The target is a Bacterial toxin 28 domain-containing protein from Bacillota.

Target sequence: MAGVSEELTRAQKRNVEALNNVIENNLKDHDFSGTLRDLQGNPIPKPSGGFWDHKTEMIQSYDALQGVKKGLEGSLKNPNLNSTVKEFLEAEFAKANFYINKIEELFKPFGGIR

Starting minibinder sequence: SAFEKFLKKLAKKKITRKQYERLAKAVKETVENLYSAIDEANKLIKQYPKNKKIQKISKKIIKLSEKGIDQMEKVDKVLKKKKKKLN

Modelled complex:
């Protein structure tokens, strides 16, 4: 991983970092369960009153993932990528798609994400 | 209790804005996890209505989770007072 990181362009590094940050900070189990509660009309109450808005946060994460996916698609169209970089970016692209699909499946019973 | 000692120490301690934000996030995530536990326990109660062991354990999880939510309310009140001093 350290060797591959040195072979990435600055833009590719930004996309990979953005992907990892969204997953680690915004796509945990409680983010999904909180979003499901919102979709069901049963949002989590704040201790001080009112409710958290997990649904809006999940939509924002979804949009960030779509941006990362588009950037990785662009990078993967470069015919001059060495095979190690290509394999790494393909894995990151698959990871982005996994979460995009998970979010889409969460919203599907409720009329889709938009 | 250990929780009450924690609250008293927190109330006296001066904290930075970064520490406040970290603690507020931890409270939010803890409350979220406790509600998730309640939701899962309620699903088990509904799914296994005749299993007395599941009923008993699930109801205990709900009771403990509700106690945790009450504790997080107390932590949040202390944090709100500290937030006012940061502003």
């Amino acid at each position: 991983m350290a060797g591959v990181s040195e072979e990435l362009t600055r833009a590719q590094k930004r996309n990979v970092e953005a992907l990892n940050n969204v997953i680690e900070n915004n796509l945990k189990d409680h983010d999904f369960s909180g979003t499901l509660r919102d979709l069901q009309g049963n949002p989590i109450p704040k201790p001080s009153g009112g409710f958290w808005d997990h649904k809006t946060e999940m939509i924002q994460s979804y949009d960030a993932l779509q941006g990362v996916k588009k950037g990785l698609e662009g990078s993967l169209k470069n015919p001059n990528l060495n095979s190690t970089v290509k394999e790494f970016l393909e894995a990151e692209f698959a990871k982005a798609n996994f979460y995009i699909n998970k979010i889409e499946e969460l919203f599907k019973p409720f009329g889709g994400i938009r | 209790s250990a929780f009450e000692k924690f609250l008293k120490k927190l109330a006296k301690k001066k904290i930075t804005r970064k520490q406040y934000e970290r603690l507020a996030k931890a409270v939010k995530e803890t409350v979220e996890n406790l509600y998730s536990a309640i939701d899962e326990a309620n699903k088990l109660i509904k799914q296994y209505p005749k299993n007395k062991k599941i009923q008993k354990i699930s109801k205990k999880i709900i009771k403990l989770s509700e106690k945790g939510i009450d504790q997080m309310e107390k932590v949040d009140k202390v944090l709100k007072k500290k937030k006012k001093k940061l502003n």

Every structure and outcome here is a computed estimate, not a measurement.

Where is a variant with Y35F, D39N and E73Y predicted to land relative to the starting design? Binder Y35 rests against target R37, I44 and P45, D39 forms a salt bridge with target R37, and E73 touches target P47.

Far below it, and with no reliable placement on the target. Losing the charge that pairs with R37 may contribute. The starting design remains the incumbent, the best so far and the basis for the next step.

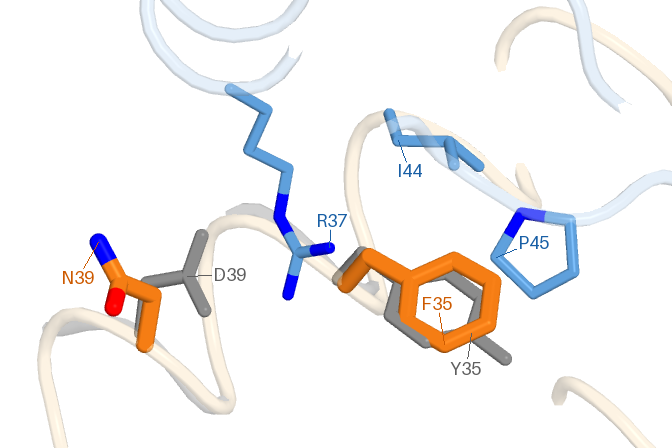
Y35F and D39N are overlaid on the earlier pose near target R37, I44 and P45, with old side chains gray, new ones orange and target residues blue. Here and below, any dashes link polar atoms that lie close in one sampled model; the description keeps to bonds found in a majority of the models.

Might K25G, D76Q and K80R be expected to weaken binding? Binder K25 grazes target N25, while D76 and K80 meet the target loop at P47 and S48, respectively.

Yes, poorer binding is expected, and the incumbent stays. The new contacts are uncertain. Glycine may loosen the binder's second helix, or the other mutations may disturb its hold on the loop.

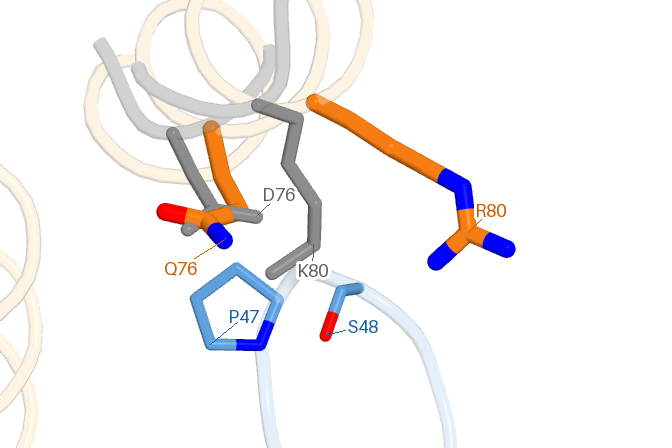
D76Q and K80R are shown with target P47 and S48.

Do Y35A, D39N, E73S and K80P improve predicted binding, or are they a liability? Binder Y35 covers target R37, I44 and P45, D39 pairs with R37, and E73 and K80 touch target P47 and S48.

They are a severe liability and are discarded. No dependable complex emerges. Alanine removes a broad aromatic surface, asparagine removes a charge and proline tends to break helices, so several causes are plausible.

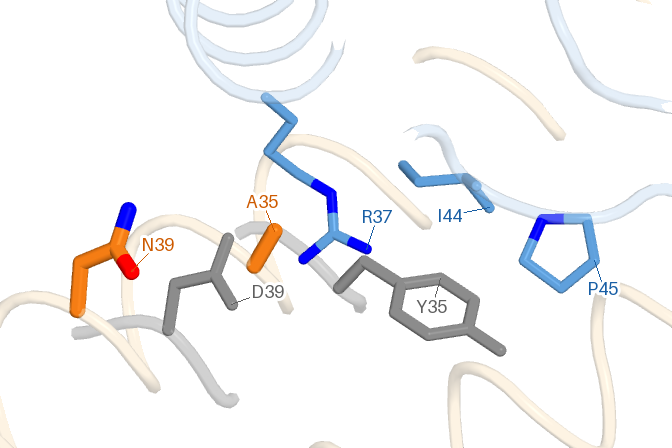
Y35A and D39N are shown with target R37, I44 and P45.

Assume Y35F and S36E are introduced, where binder Y35 lies against target R37, I44 and P45 and S36 just reaches target S33. Is binding predicted to drop?

Yes, steeply, so the incumbent holds. The binder's position is unresolved, and contacts cannot tell us whether the missing hydroxyl, the added charge or their combination is responsible.

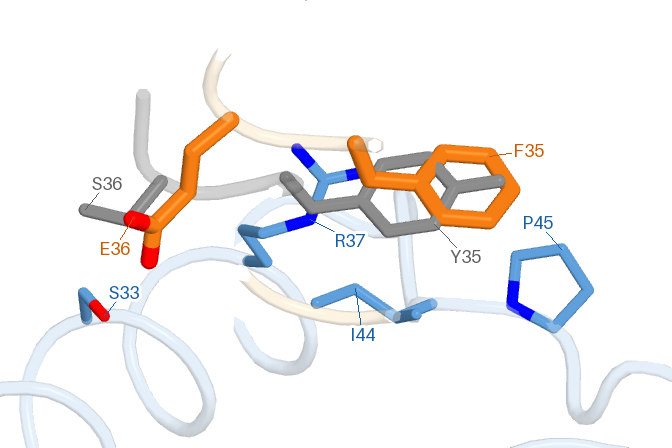
Y35F and S36E are shown with target S33, R37, I44 and P45.

Is a variant with K28D, S36E and E66K a predicted upgrade or downgrade? Binder K28 leans on target W52 and forms a salt bridge with target E57. Binder S36 grazes target S33, and E66 has no consistent partner.

A large upgrade, and it becomes the incumbent. The binder shifts, and D28 nestles against target K46 and P47, hydrogen bonding to the backbone and side chain of target S48. Binder E36 meets target H30, while V27 and V31 settle on P47, with V31 leaving W52. Binder E29 moves from H30 to W52, and E32 loses its hydrogen bond to H30.

A short carboxylate is well suited to accepting hydrogen bonds from a loop, so D28 plausibly anchors the new arrangement, although this step does not isolate it.

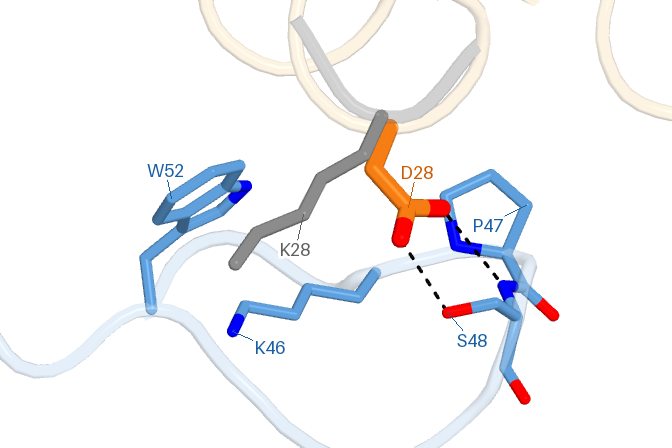
K28D is shown with target K46, P47, S48 and W52, with the old binder overlaid on the new pose.

Where should E32L with E73M land relative to the incumbent? Binder E32 touches target I44 and W52 and hydrogen bonds to target H54, while E73 now lacks a lasting contact.

Above it in predicted binding, so both mutations carry forward. L32 keeps I44 and W52 but gives up the hydrogen bond, and M73 reaches target P47. Binder D28 also fits against target S48, though E40 comes near the like-charged target D29. The likely benefit is that nonpolar side chains now face nonpolar surfaces.

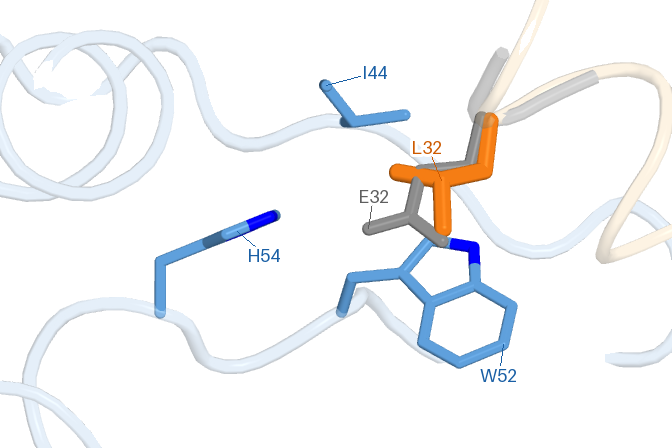
E32L is shown with target I44, W52 and H54.

Might a variant with A24R, V31N, E36K and D39I bind more poorly? Binder A24 skims target S48, V31 touches target P47, E36 meets target H30, and D39 pairs with target R37.

Yes, much poorer binding is expected, and the incumbent stays. The variant finds no convincing placement. Isoleucine cannot keep the salt bridge, and polar asparagine probably suits the proline ring less well than valine.

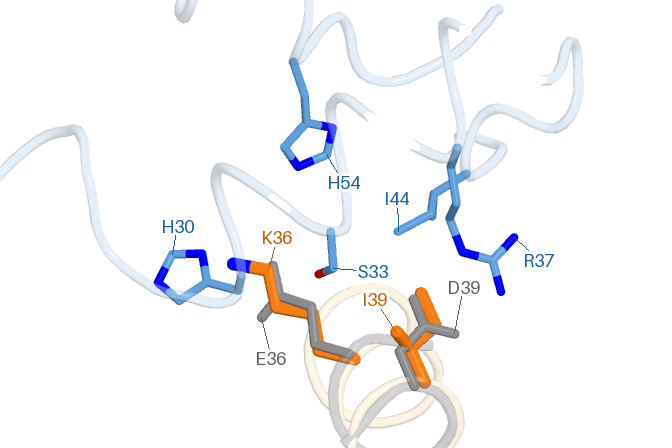
D39I and E36K are overlaid on the earlier pose near target H30, S33, R37, I44 and H54.

Do D28N, E29N, V31F and D39E help binding or hurt it? Binder D28 grips the target's K46 to S48 loop, while E29, V31 and D39 meet target W52, P47 and R37, respectively.

They are predicted to hurt badly and are dropped. With the geometry uncertain, one can only suggest that neutral asparagine holds the loop less well, or that phenylalanine crowds P47.

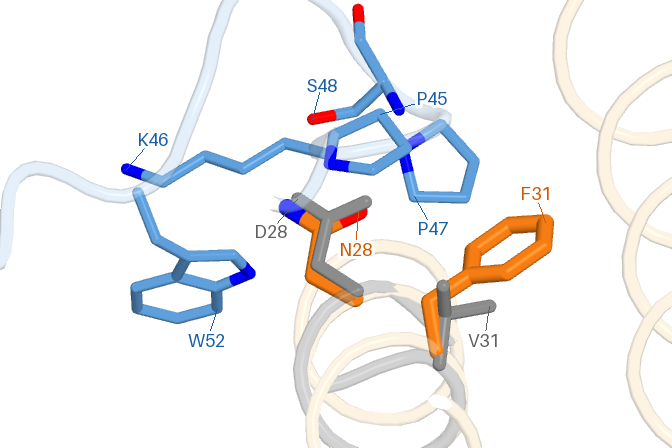
D28N and V31F are overlaid on the earlier pose near target P45 to S48 and W52.

Suppose L32I and D76Y are made, where binder L32 touches target I44 and W52 and D76 touches target P47. Is binding predicted to fall?

Yes, sharply, and neither is kept. I32 has the same partners and Y76 adds target S48, but binder D28 sits less snugly against S48 and K80 loses a hydrogen bond to the P47 backbone. The bulky tyrosine may disturb these loop contacts, and isoleucine, branched near its backbone, may suit the helix less well.

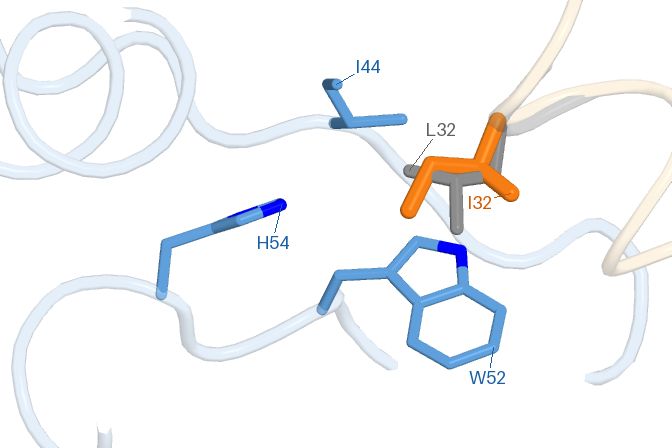
L32I is shown with target I44, W52 and H54.

Do Y35F, E36Y, D76M and N87Q make an upgrade or a downgrade? Binder Y35 covers target R37, I44 and P45, E36 meets target H30, D76 meets target P47, and N87 has no regular partner.

A predicted upgrade, giving a new incumbent. F35 keeps the same neighbours, while Y36 spans target H30, I44 and H54 and hydrogen bonds to H54. M76 lies along target P47 and S48, binder K80 also touches S48, and Q87 remains unengaged.

The broader coverage by tyrosine and flexible methionine may explain the gain. Y35F also appears in two earlier losing variants, so a failed combination need not condemn each of its mutations.

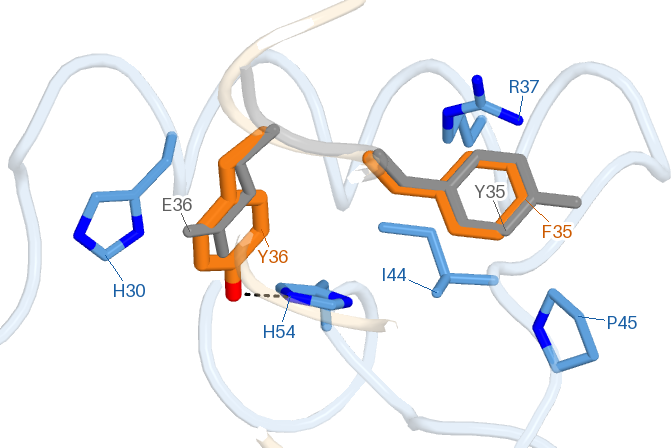
Y35F and E36Y are shown with target H30, R37, I44, P45 and H54.

Where does a variant with A2P, L32E and K43S stand against the incumbent? Binder A2 makes no stable contact, L32 rests on target I44 and W52, and K43 forms a salt bridge with target D29.

Below it in predicted binding, so it is set aside. E32 keeps both neighbours and regains the hydrogen bond to target H54, but binder Y36 no longer nestles against that histidine, and S43 loses the salt bridge. The recovered bond apparently does not repay those losses and the cost of a charge beside nonpolar residues.

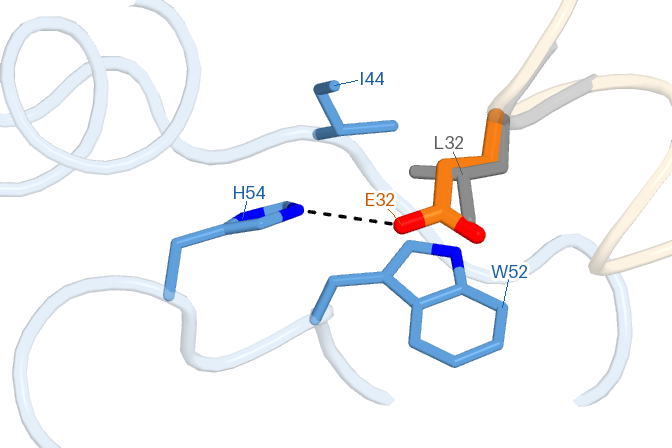
L32E is shown with target I44, W52 and H54.

Should L32M, Y36E and E40K be expected to weaken binding? Binder L32 touches target I44 and W52, Y36 spans target H30, I44 and H54, and E40 sits near the like-charged target D29.

Yes, weaker binding is expected, and the incumbent holds. M32 adds contact with H54, but E36 retains only H30 and K40 finds no steady partner. Losing the tyrosine's ring and hydrogen bond probably outweighs any relief of repulsion.

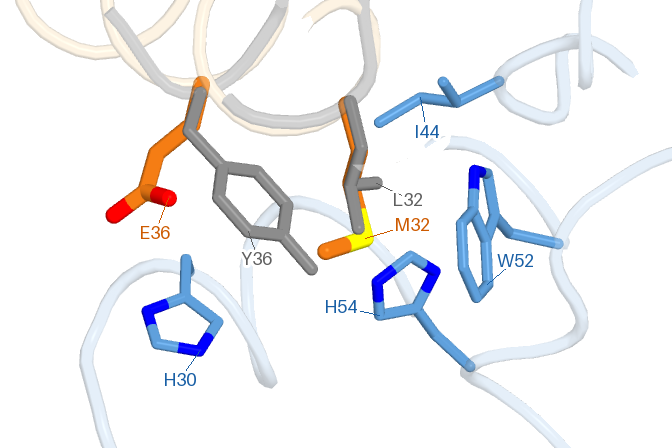
L32M and Y36E are shown with target H30, I44, W52 and H54.

Are D28E, L32N, K43R and K80I an improvement or a liability? Binder D28 hydrogen bonds to target S48, L32 rests on target I44 and W52, K43 pairs with target D29, and K80 touches S48 and bonds to the backbone of target P47.

A major predicted liability, so none is kept. The complex cannot be modelled reliably. Glutamate may be too long for the loop, asparagine offers little nonpolar surface, and isoleucine's side chain cannot donate a hydrogen bond.

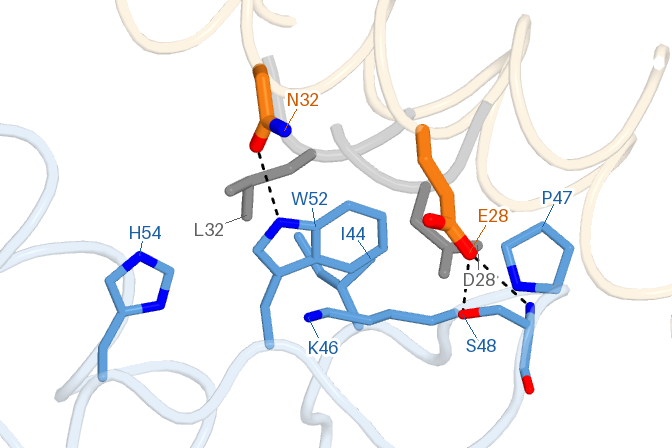
D28E and L32N are shown with target I44, K46 to S48, W52 and H54.

If L32M, F35L, Y36D and E40K are introduced, is binding predicted to drop? Binder L32, F35 and Y36 surround target I44, with L32 also reaching target W52, F35 target R37 and P45, and Y36 target H30 and H54. Binder E40 lies near target D29.

Yes, by a wide margin, and the incumbent stays. M32 adds H30 and H54, but L35 disengages, D36 keeps only H30, and K40 merely brushes D29. Binder E29 also leaves W52, and D39 loses its salt bridge to R37. This suggests that the aromatic pair supports neighbouring contacts as well as its own.

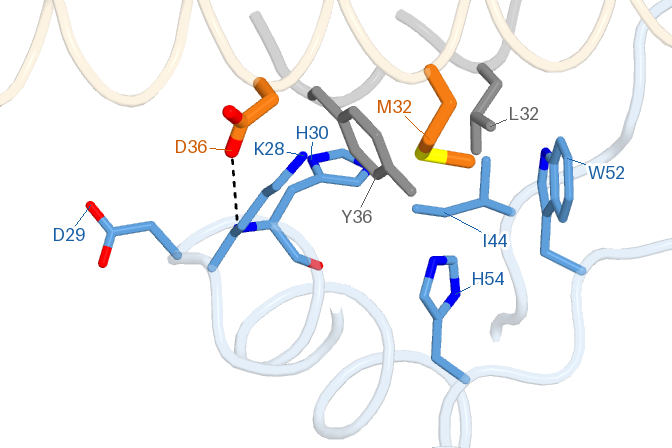
L32M and Y36D are shown with target K28, D29, H30, I44, W52 and H54.

Is a variant with T16N, D28L, F35Y and Y36S an upgrade or a downgrade? Binder T16 has no regular partner, D28 holds target K46 to S48, F35 covers target R37, I44 and P45, and Y36 spans target H30, I44 and H54.

A large predicted downgrade, and it is rejected. No trustworthy arrangement appears. Leucine cannot reproduce aspartate's hydrogen bonds and serine lacks tyrosine's reach, so either could contribute.

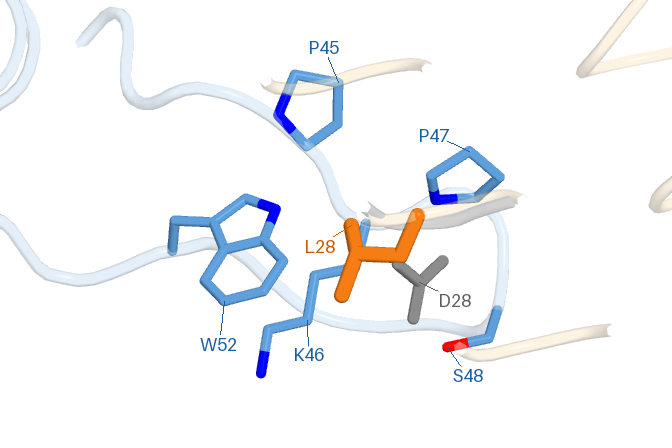
D28L is overlaid on the earlier pose near target P45 to S48 and W52.

Where do D28L, Y36S and K43A place the design relative to the incumbent? Binder D28 and Y36 hydrogen bond to target S48 and H54, respectively, and K43 pairs with target D29.

Far below it in predicted binding, so the incumbent stands. Placement is again uncertain. D28L and Y36S recur from the previous step, which casts suspicion on that pair without separating their effects.

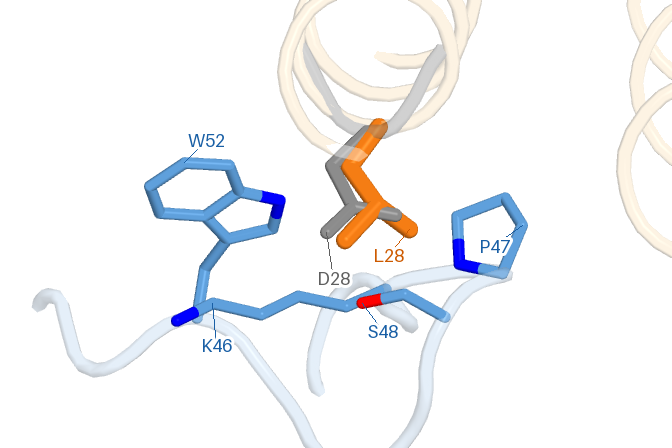
D28L is overlaid on the earlier pose near target K46, P47, S48 and W52.

The best design overall carries K28D, E32L, Y35F, S36Y, E66K, E73M, D76M and N87Q, and is predicted to bind far better than the start.

Its sequence: SAFEKFLKKLAKKKITRKQYERLAKAVDETVLNLFYAIDEANKLIKQYPKNKKIQKISKKIIKLSKKGIDQMMKVMKVLKKKKKKLQ

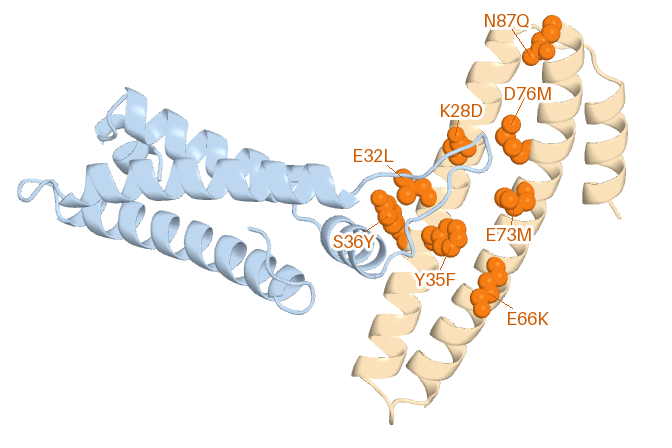
The final complex has the target in pale blue and the binder in pale orange, with side chains that differ from the start as orange spheres.

Against this target, the predictions favor a binder that holds the K46 to S48 loop with both polar and nonpolar groups. Aspartate at binder position 28 hydrogen bonds to target S48, and lysine at 80 bonds to the backbone of target P47. Valines at 27 and 31 and methionines at 73 and 76 surround that proline.

Around target I44, they favor leucine at binder position 32, an aromatic ring at 35 and tyrosine at 36, which also bonds to target H54. Binder D39 and K43 supply complementary charges for target R37 and D29.

Because the mutations come in groups, individual preferences remain inferences. The predictions lean against replacing binder D28, putting small or acidic residues in place of Y36, making 31 or 32 polar, removing the ring at 35 or either salt bridge, and placing glycine or proline within the helices.